Varying an antibody against a Paenibacillus DUF1292 protein

The surface this antibody covers on its target, a DUF1292 domain-containing protein from Paenibacillus, is built from beta strands, neighbouring loops and a stretch of helix. It mixes aromatic and aliphatic side chains with many charged ones.

The target sequence is: MIAYGGTELKELRFERMEARIEPRDEQWIDVEVRFRLADGSVPPEGFEELSALLICTHDGEIFDIVPQDEGRDCEFRFTESEKQQLRSFYEREVRHRIG

The binder is an antibody Fv, and its starting sequences are: VH: EVQLVESGAEVKKPGSSVKVSCKASGYSFDSHLLHWVRQAPGQGLEWMGGIVLEIGKTYYAQKFQGRVTITADESTSTAYMELSSLRSEDTAVYYCARFIIRRHYVSEVWGQGTTVTVSS VL: QSALTQPASVSGSLGQSVTISCTGTSSDVGRLDSVSWYQQHPGKAPNLMIYETNRISGVSNRFSGSKSGNTASLTISGLQAEDEADYYCSSLSRSLLWVFGGGTKLTVL

Residues are numbered sequentially along each chain, not by an antibody convention. All structures and outcomes here are computed predictions about the interface, not measurements. Each variant is made from, and compared with, the best design so far, called the baseline.

Problem: Does heavy-chain Asp30→Thr make this a better or a worse binder?

Solution: Neither; predicted binding stays comparable, and the baseline stands. In CDR-H1, the aspartate only grazes target Arg77, and threonine only grazes target Glu80 and Lys83. A salt bridge from heavy-chain Lys57 to target Glu61 is among the contacts lost, at no evident net cost.

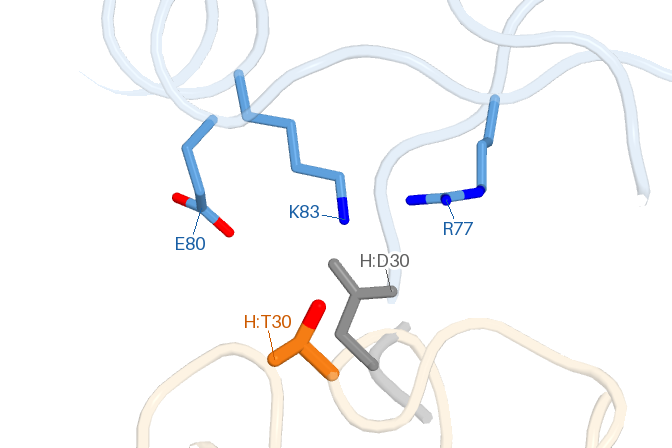
Heavy-chain Asp30→Thr near target Arg77, Glu80 and Lys83, with the old side chain gray, the new one orange and target residues blue. Throughout, dashed lines are the polar contacts of just the one model drawn; the text follows the consensus of the predictions, so the two can differ.

Problem: How does the heavy-chain Tyr105→Phe variant bind compared with the baseline?

Solution: It is predicted to bind much as the baseline does, and is not kept. This CDR-H3 tyrosine just brushes target Asp73, and phenylalanine has no stable contact, so the hydroxyl seems to contribute little.

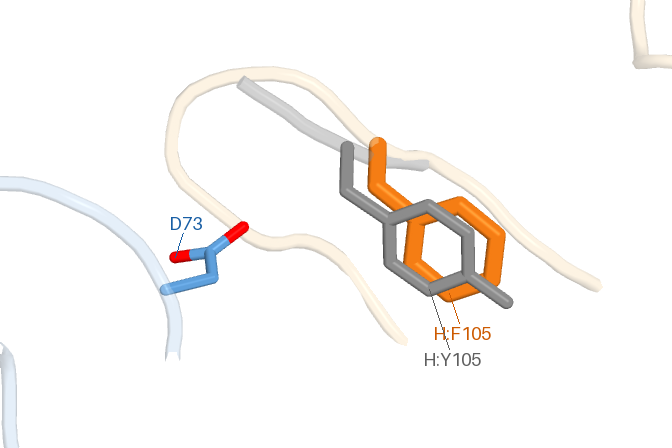
Heavy-chain Tyr105→Phe with target Asp73.

Problem: True or false: heavy-chain Glu54→Ile changes binding very little.

Solution: False; predicted binding improves, and this variant becomes the baseline. The CDR-H2 glutamate rests on target Ile65 and forms salt bridges with Lys83 and Arg87 of the target helix, but lies close to the target's negative Asp64. Isoleucine packs against target Ile62, Ile65 and Lys83, with a backbone hydrogen bond to Arg87. Heavy-chain Ser28 also gains a hydrogen bond to target Arg77. Added nonpolar packing and relief of local repulsion apparently outweigh the lost salt bridges.

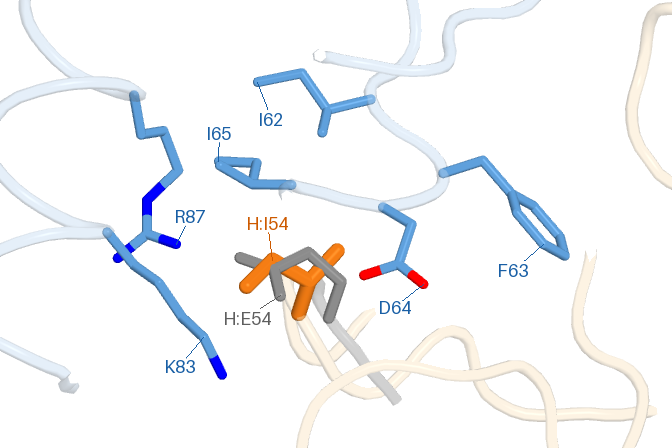
Heavy-chain Glu54→Ile among target Ile62, Asp64, Ile65, Lys83 and Arg87.

Problem: Could light-chain Leu96→Thr boost affinity for the target?

Solution: No, it is predicted to reduce binding sharply, so leucine stays. From CDR-L3, leucine lies against target Trp28, Thr57 and Phe63. The shorter, more polar threonine hardly reaches the latter two and loses the tryptophan, probably leaving this aromatic patch poorly covered.

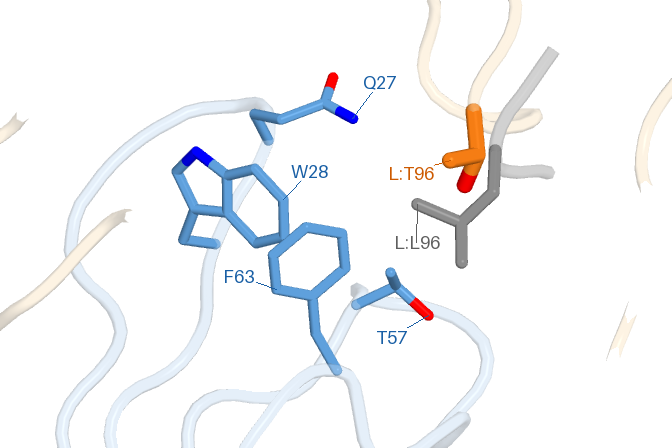
Light-chain Leu96→Thr with target Trp28, Thr57 and Phe63.

Problem: Pick the word for binding by the light-chain Leu96→Lys variant: stronger or weaker?

Solution: Weaker, by prediction, and the baseline holds. Lysine hydrogen-bonds to target Thr57, packs against it and Glu61, and forms a salt bridge with target Asp59. It gives up leucine's contacts with target Trp28 and Phe63, however, and the new polar interactions seem to repay only part of that loss.

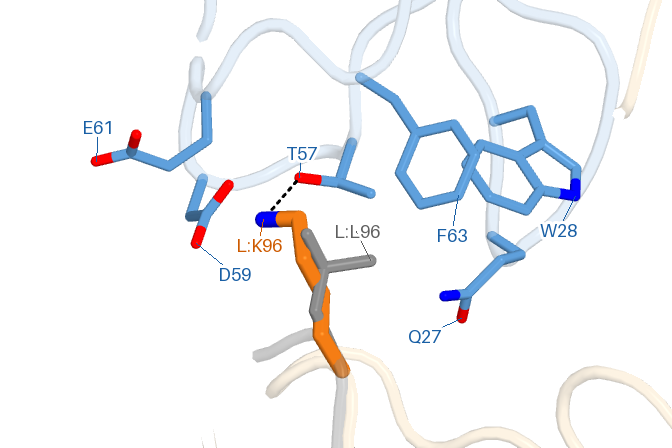
Light-chain Leu96→Lys with target Trp28, Thr57, Asp59, Glu61 and Phe63.

Problem: Assess whether heavy-chain Arg103→Tyr damages binding.

Solution: It does; predicted binding suffers badly, and the mutation is dropped. In the baseline, this CDR-H3 arginine forms salt bridges with the target's Glu22 and Asp30, makes a backbone hydrogen bond to its Arg24 and leans on its Leu53. The variant cannot be placed reliably on the target, so its contacts are unknown. A rigid, neutral ring plausibly suits this acidic spot less than a flexible, positive side chain does.

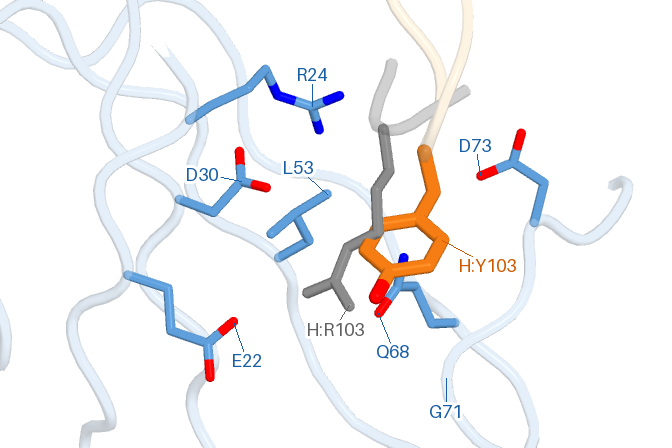
Heavy-chain Arg103→Tyr with target Glu22, Arg24, Asp30 and Leu53.

Problem: Would you judge that light-chain Arg94→Gly gives a better or a worse binder?

Solution: A worse binder, as modelled, so arginine remains. This CDR-L3 residue hydrogen-bonds to the backbone of target Glu26 and lies against target His58. Glycine preserves only the position's backbone hydrogen bond to target Gln27. The missing side-chain contacts likely explain the decline, perhaps along with a floppier loop.

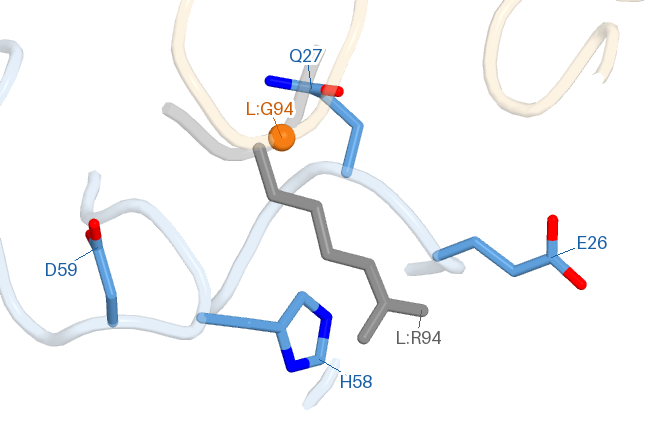
Light-chain Arg94→Gly beside target Glu26, Gln27 and His58.

Problem: Describe how the light-chain Asp33→Glu variant binds relative to the baseline.

Solution: It is expected to bind about equally, and the baseline is unchanged. The CDR-L1 aspartate sits near target Glu26, another negative residue. Glutamate keeps the charge and makes only glancing contact there, so it appears to offer this target loop nothing useful.

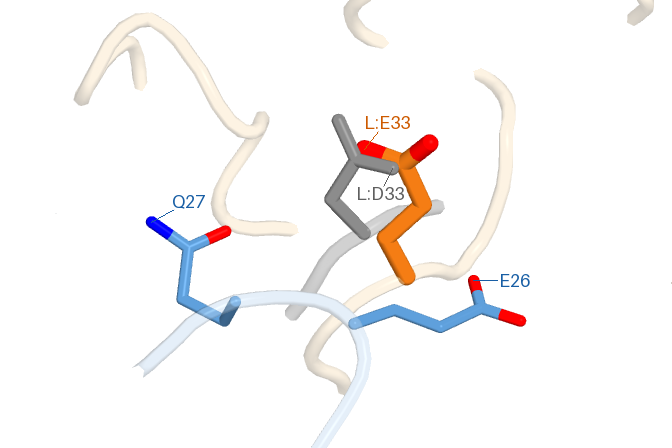
Light-chain Asp33→Glu beside target Glu26 and Gln27.

Problem: True or false: heavy-chain Ile54→Arg makes little difference to binding.

Solution: False; predicted binding deteriorates greatly, and isoleucine is retained. Arginine gains a salt bridge with target Asp64 and a hydrogen bond to target Tyr4, but abandons the packing against target Ile62 and Ile65 and approaches the target's positive Arg77. Heavy-chain Asp30 also loses its salt bridges with target Arg77 and Lys83. Both charges tried at this position meet a like charge, which may be why a nonpolar residue fares better.

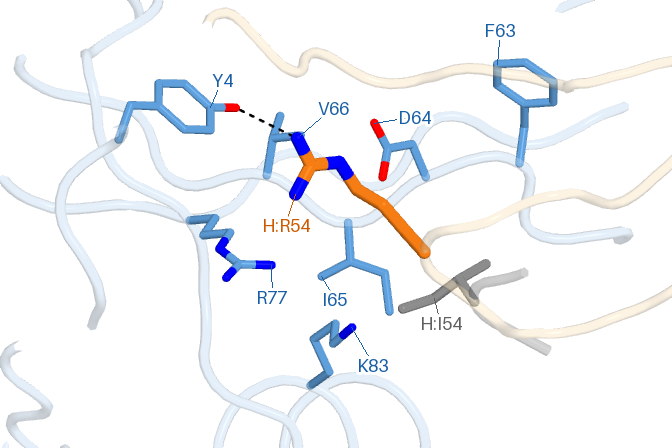
Heavy-chain Ile54→Arg among target Tyr4, Asp64, Ile65, Arg77 and Lys83.

Problem: Could light-chain Leu92→Ile raise affinity?

Solution: No, predicted binding stays level, and the baseline stands. Leucine in CDR-L3 packs against target Trp28, whereas its isomer only skims that residue and Gln27. The looser contact may matter little, or may be offset by new heavy-chain packing elsewhere.

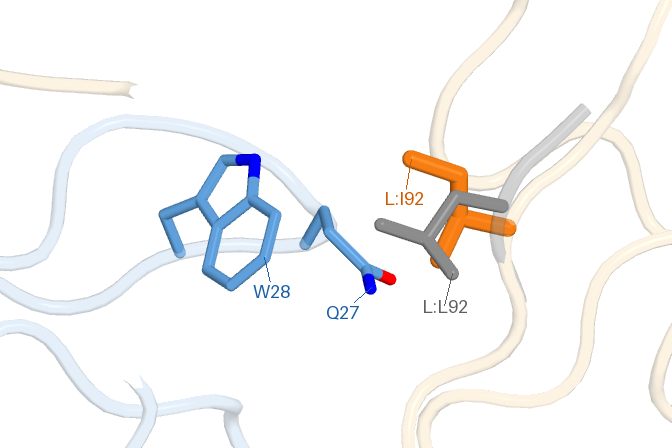
Light-chain Leu92→Ile with target Gln27 and Trp28.

Problem: Which word fits binding by the light-chain Asp33→Val variant: stronger or weaker?

Solution: Stronger, by prediction, and this is the new baseline. Where aspartate faced a like charge, valine packs against target Glu26 and Gln27. Neighbouring light-chain Ser34 gains a hydrogen bond to target Gln27, although heavy-chain Ser28 loses its bond to target Arg77. Since glutamate did not help, the benefit probably comes from exchanging a negative charge for a compact side chain that rests on the loop.

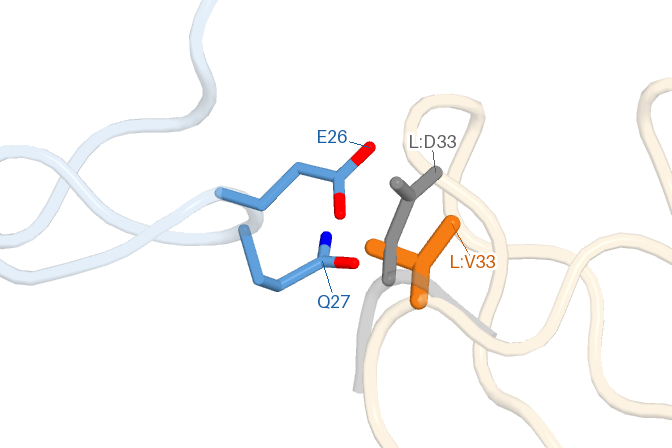
Light-chain Asp33→Val beside target Glu26 and Gln27.

Problem: Does light-chain Ser93→Gln yield a better or a worse binder?

Solution: Neither; modelled binding is comparable, and serine stays. Both residues make a backbone hydrogen bond from CDR-L3 to target Gln27, an interaction that need not depend on the side chain. The bond from light-chain Ser34 to that same glutamine disappears without an evident penalty.

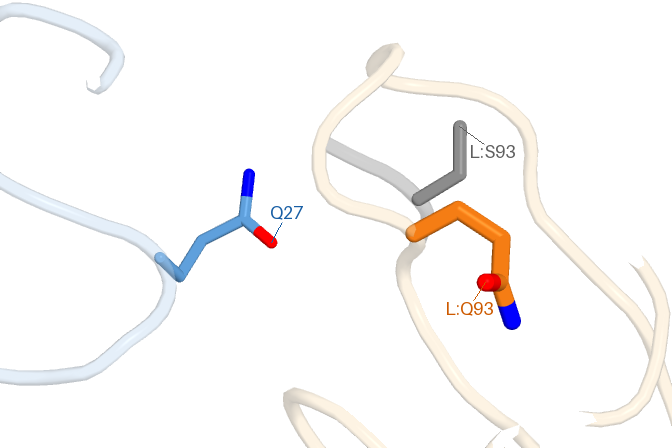
Light-chain Ser93→Gln with target Gln27.

Problem: How does binding by the heavy-chain Arg103→Lys variant compare with the baseline?

Solution: It is predicted to be about the same, so the baseline keeps arginine. Here arginine has a salt bridge with target Glu22 and rests on target Leu53, while lysine makes only faint contacts with these and other target residues, including acidic Asp30 and Asp73. Set beside the tyrosine result, this suggests that a flexible positive group matters more than a particular salt bridge.

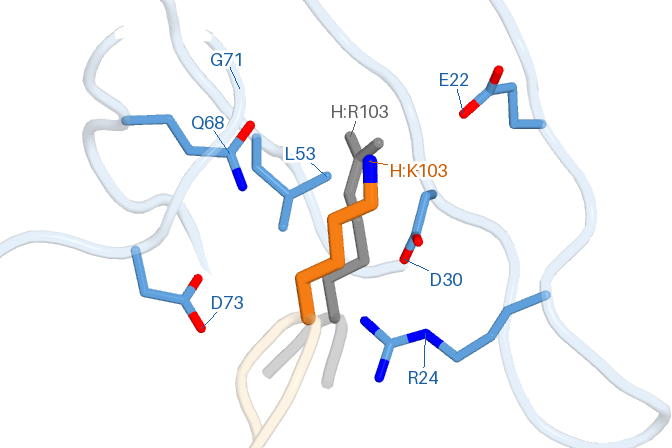
Heavy-chain Arg103→Lys with target Glu22, Asp30, Leu53 and Asp73.

Problem: True or false: heavy-chain Phe99→Gln leaves binding nearly unchanged.

Solution: False; computed binding falls steeply, and the variant is discarded. The CDR-H3 phenylalanine packs against Phe63 on a target strand, while glutamine finds no lasting contact. A polar amide seems a poor substitute for ring-against-ring packing.

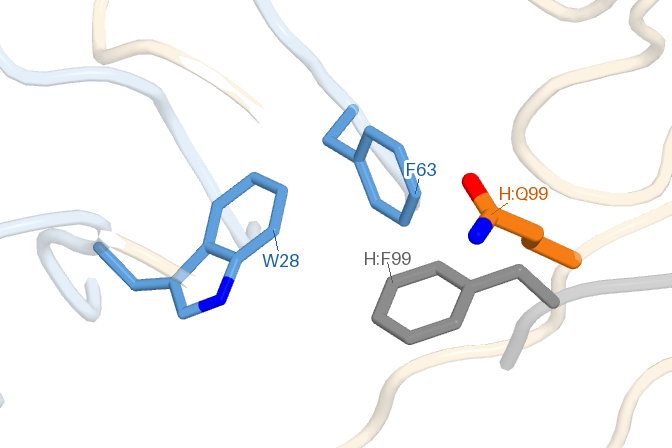
Heavy-chain Phe99→Gln with target Trp28 and Phe63.

Problem: Could heavy-chain Ile101→Leu strengthen binding?

Solution: No, binding is expected to stay level, and isoleucine remains. This CDR-H3 residue touches both Trp28 and Phe63 of the target. Leucine keeps only the tryptophan contact, and light-chain Leu96 also loses its packing with target Phe63. A similarly sized aliphatic residue nonetheless appears sufficient.

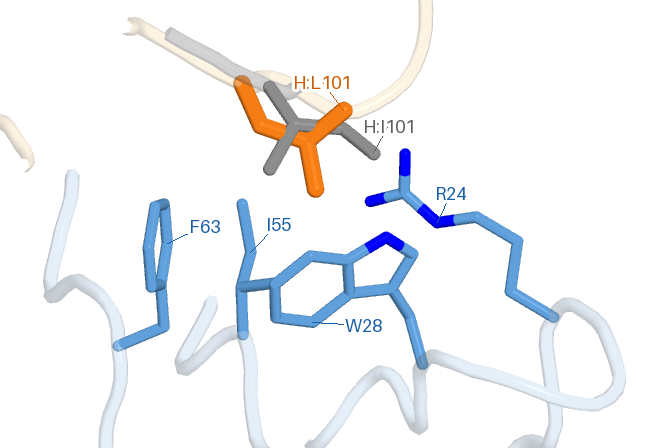
Heavy-chain Ile101→Leu among target Arg24, Trp28, Ile55 and Phe63.

Problem: Choose a word for binding by the heavy-chain Ile101→Asn variant: stronger or weaker?

Solution: Far weaker, by prediction, so the baseline holds. No trustworthy arrangement of the complex emerges, leaving the new contacts unknown. Asparagine is close to isoleucine in size, so its polarity beside target Trp28 and Phe63 is the likelier cause.

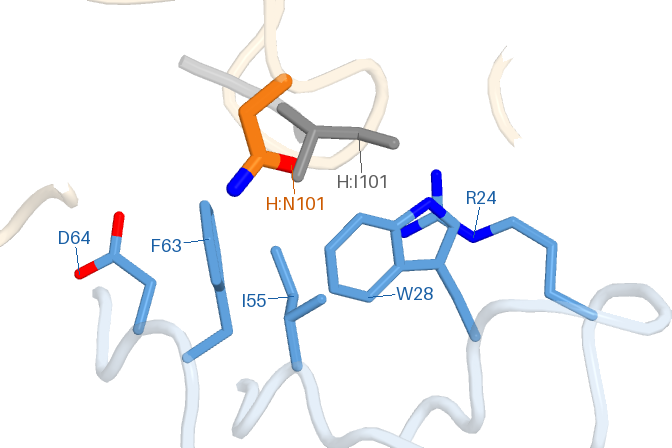
Heavy-chain Ile101→Asn, laid onto the baseline's pose, with target Trp28, Phe63 and Asp64.

Problem: Assess whether heavy-chain Ile101→Tyr harms binding.

Solution: It does; predicted binding suffers, and isoleucine stays again. Tyrosine packs against target Trp28 and Ile55 and hydrogen-bonds to target Arg24, but both this position and light-chain Leu96 lose their packing with target Phe63. Heavy-chain Arg103 also ends up near the like charge of target Arg24. Because the leucine variant tolerates the same lost packing, the ring's bulk or the new repulsion is the more plausible explanation.

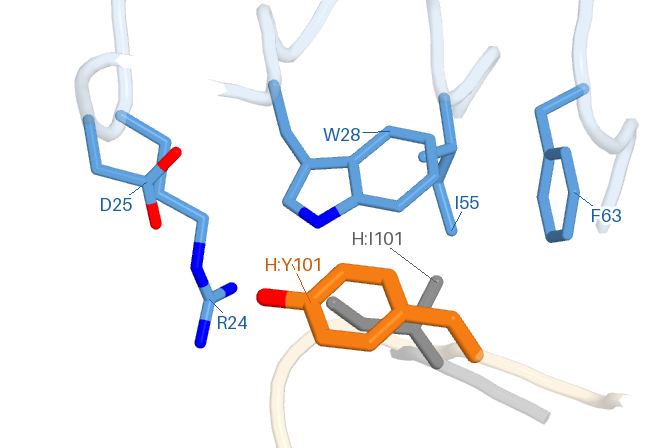
Heavy-chain Ile101→Tyr among target Arg24, Trp28, Ile55 and Phe63.

Problem: Does heavy-chain His32→Gly turn this into a better or a worse binder?

Solution: A better binder, as modelled, and the mutation joins the baseline. The CDR-H1 histidine scarcely meets target Asp64, whereas glycine makes a backbone hydrogen bond to it. Removing the side chain may give the loop room or freedom to settle against the strand.

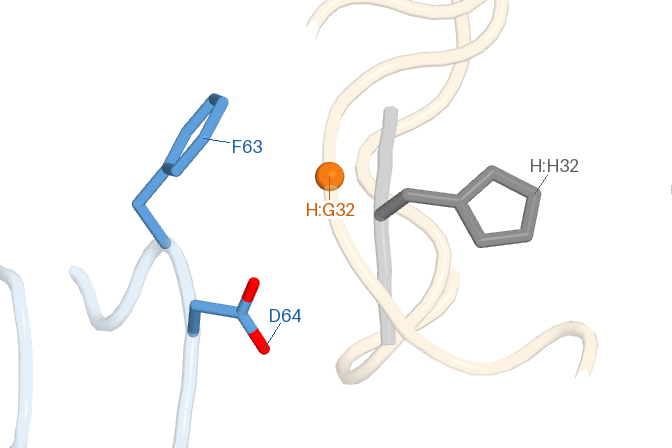
Heavy-chain His32→Gly with target Phe63 and Asp64.

The best design of the series carries heavy-chain His32→Gly/Glu54→Ile and light-chain Asp33→Val. It is predicted to bind far better than the start, with a confidently modelled interface.

Its sequences are: VH: EVQLVESGAEVKKPGSSVKVSCKASGYSFDSGLLHWVRQAPGQGLEWMGGIVLIIGKTYYAQKFQGRVTITADESTSTAYMELSSLRSEDTAVYYCARFIIRRHYVSEVWGQGTTVTVSS VL: QSALTQPASVSGSLGQSVTISCTGTSSDVGRLVSVSWYQQHPGKAPNLMIYETNRISGVSNRFSGSKSGNTASLTISGLQAEDEADYYCSSLSRSLLWVFGGGTKLTVL

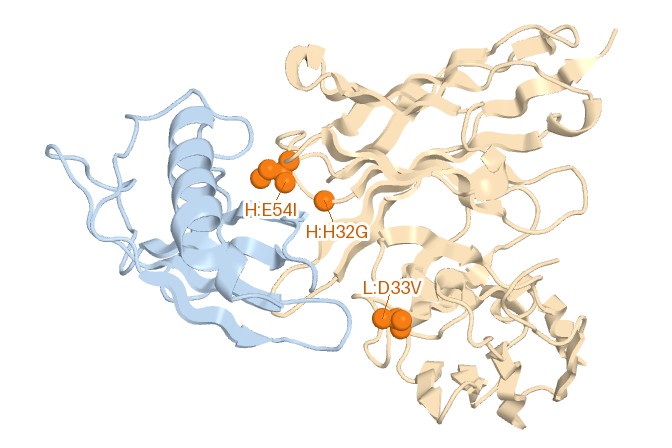
The whole final complex, with the target pale blue, the binder pale orange and side chains that differ from the start as orange spheres.

For this target, the predictions favor a nonpolar core over its Trp28 and Phe63: phenylalanine at heavy-chain 99, isoleucine or leucine at heavy-chain 101 and leucine at light-chain 96. Along the target's Asp64 and Ile65, they favor isoleucine at heavy-chain 54 and glycine at heavy-chain 32. Heavy-chain 103 does best with arginine or lysine near the target's acidic residues, while the target loop at Glu26 and Gln27 is best met by valine at light-chain 33 and arginine at light-chain 94.

The predictions argue against polar or oversized replacements in the core, either charge at heavy-chain 54, an acid at light-chain 33, tyrosine at heavy-chain 103 and removal of the side chain at light-chain 94. In these models, a new salt bridge does not make up for lost nonpolar packing.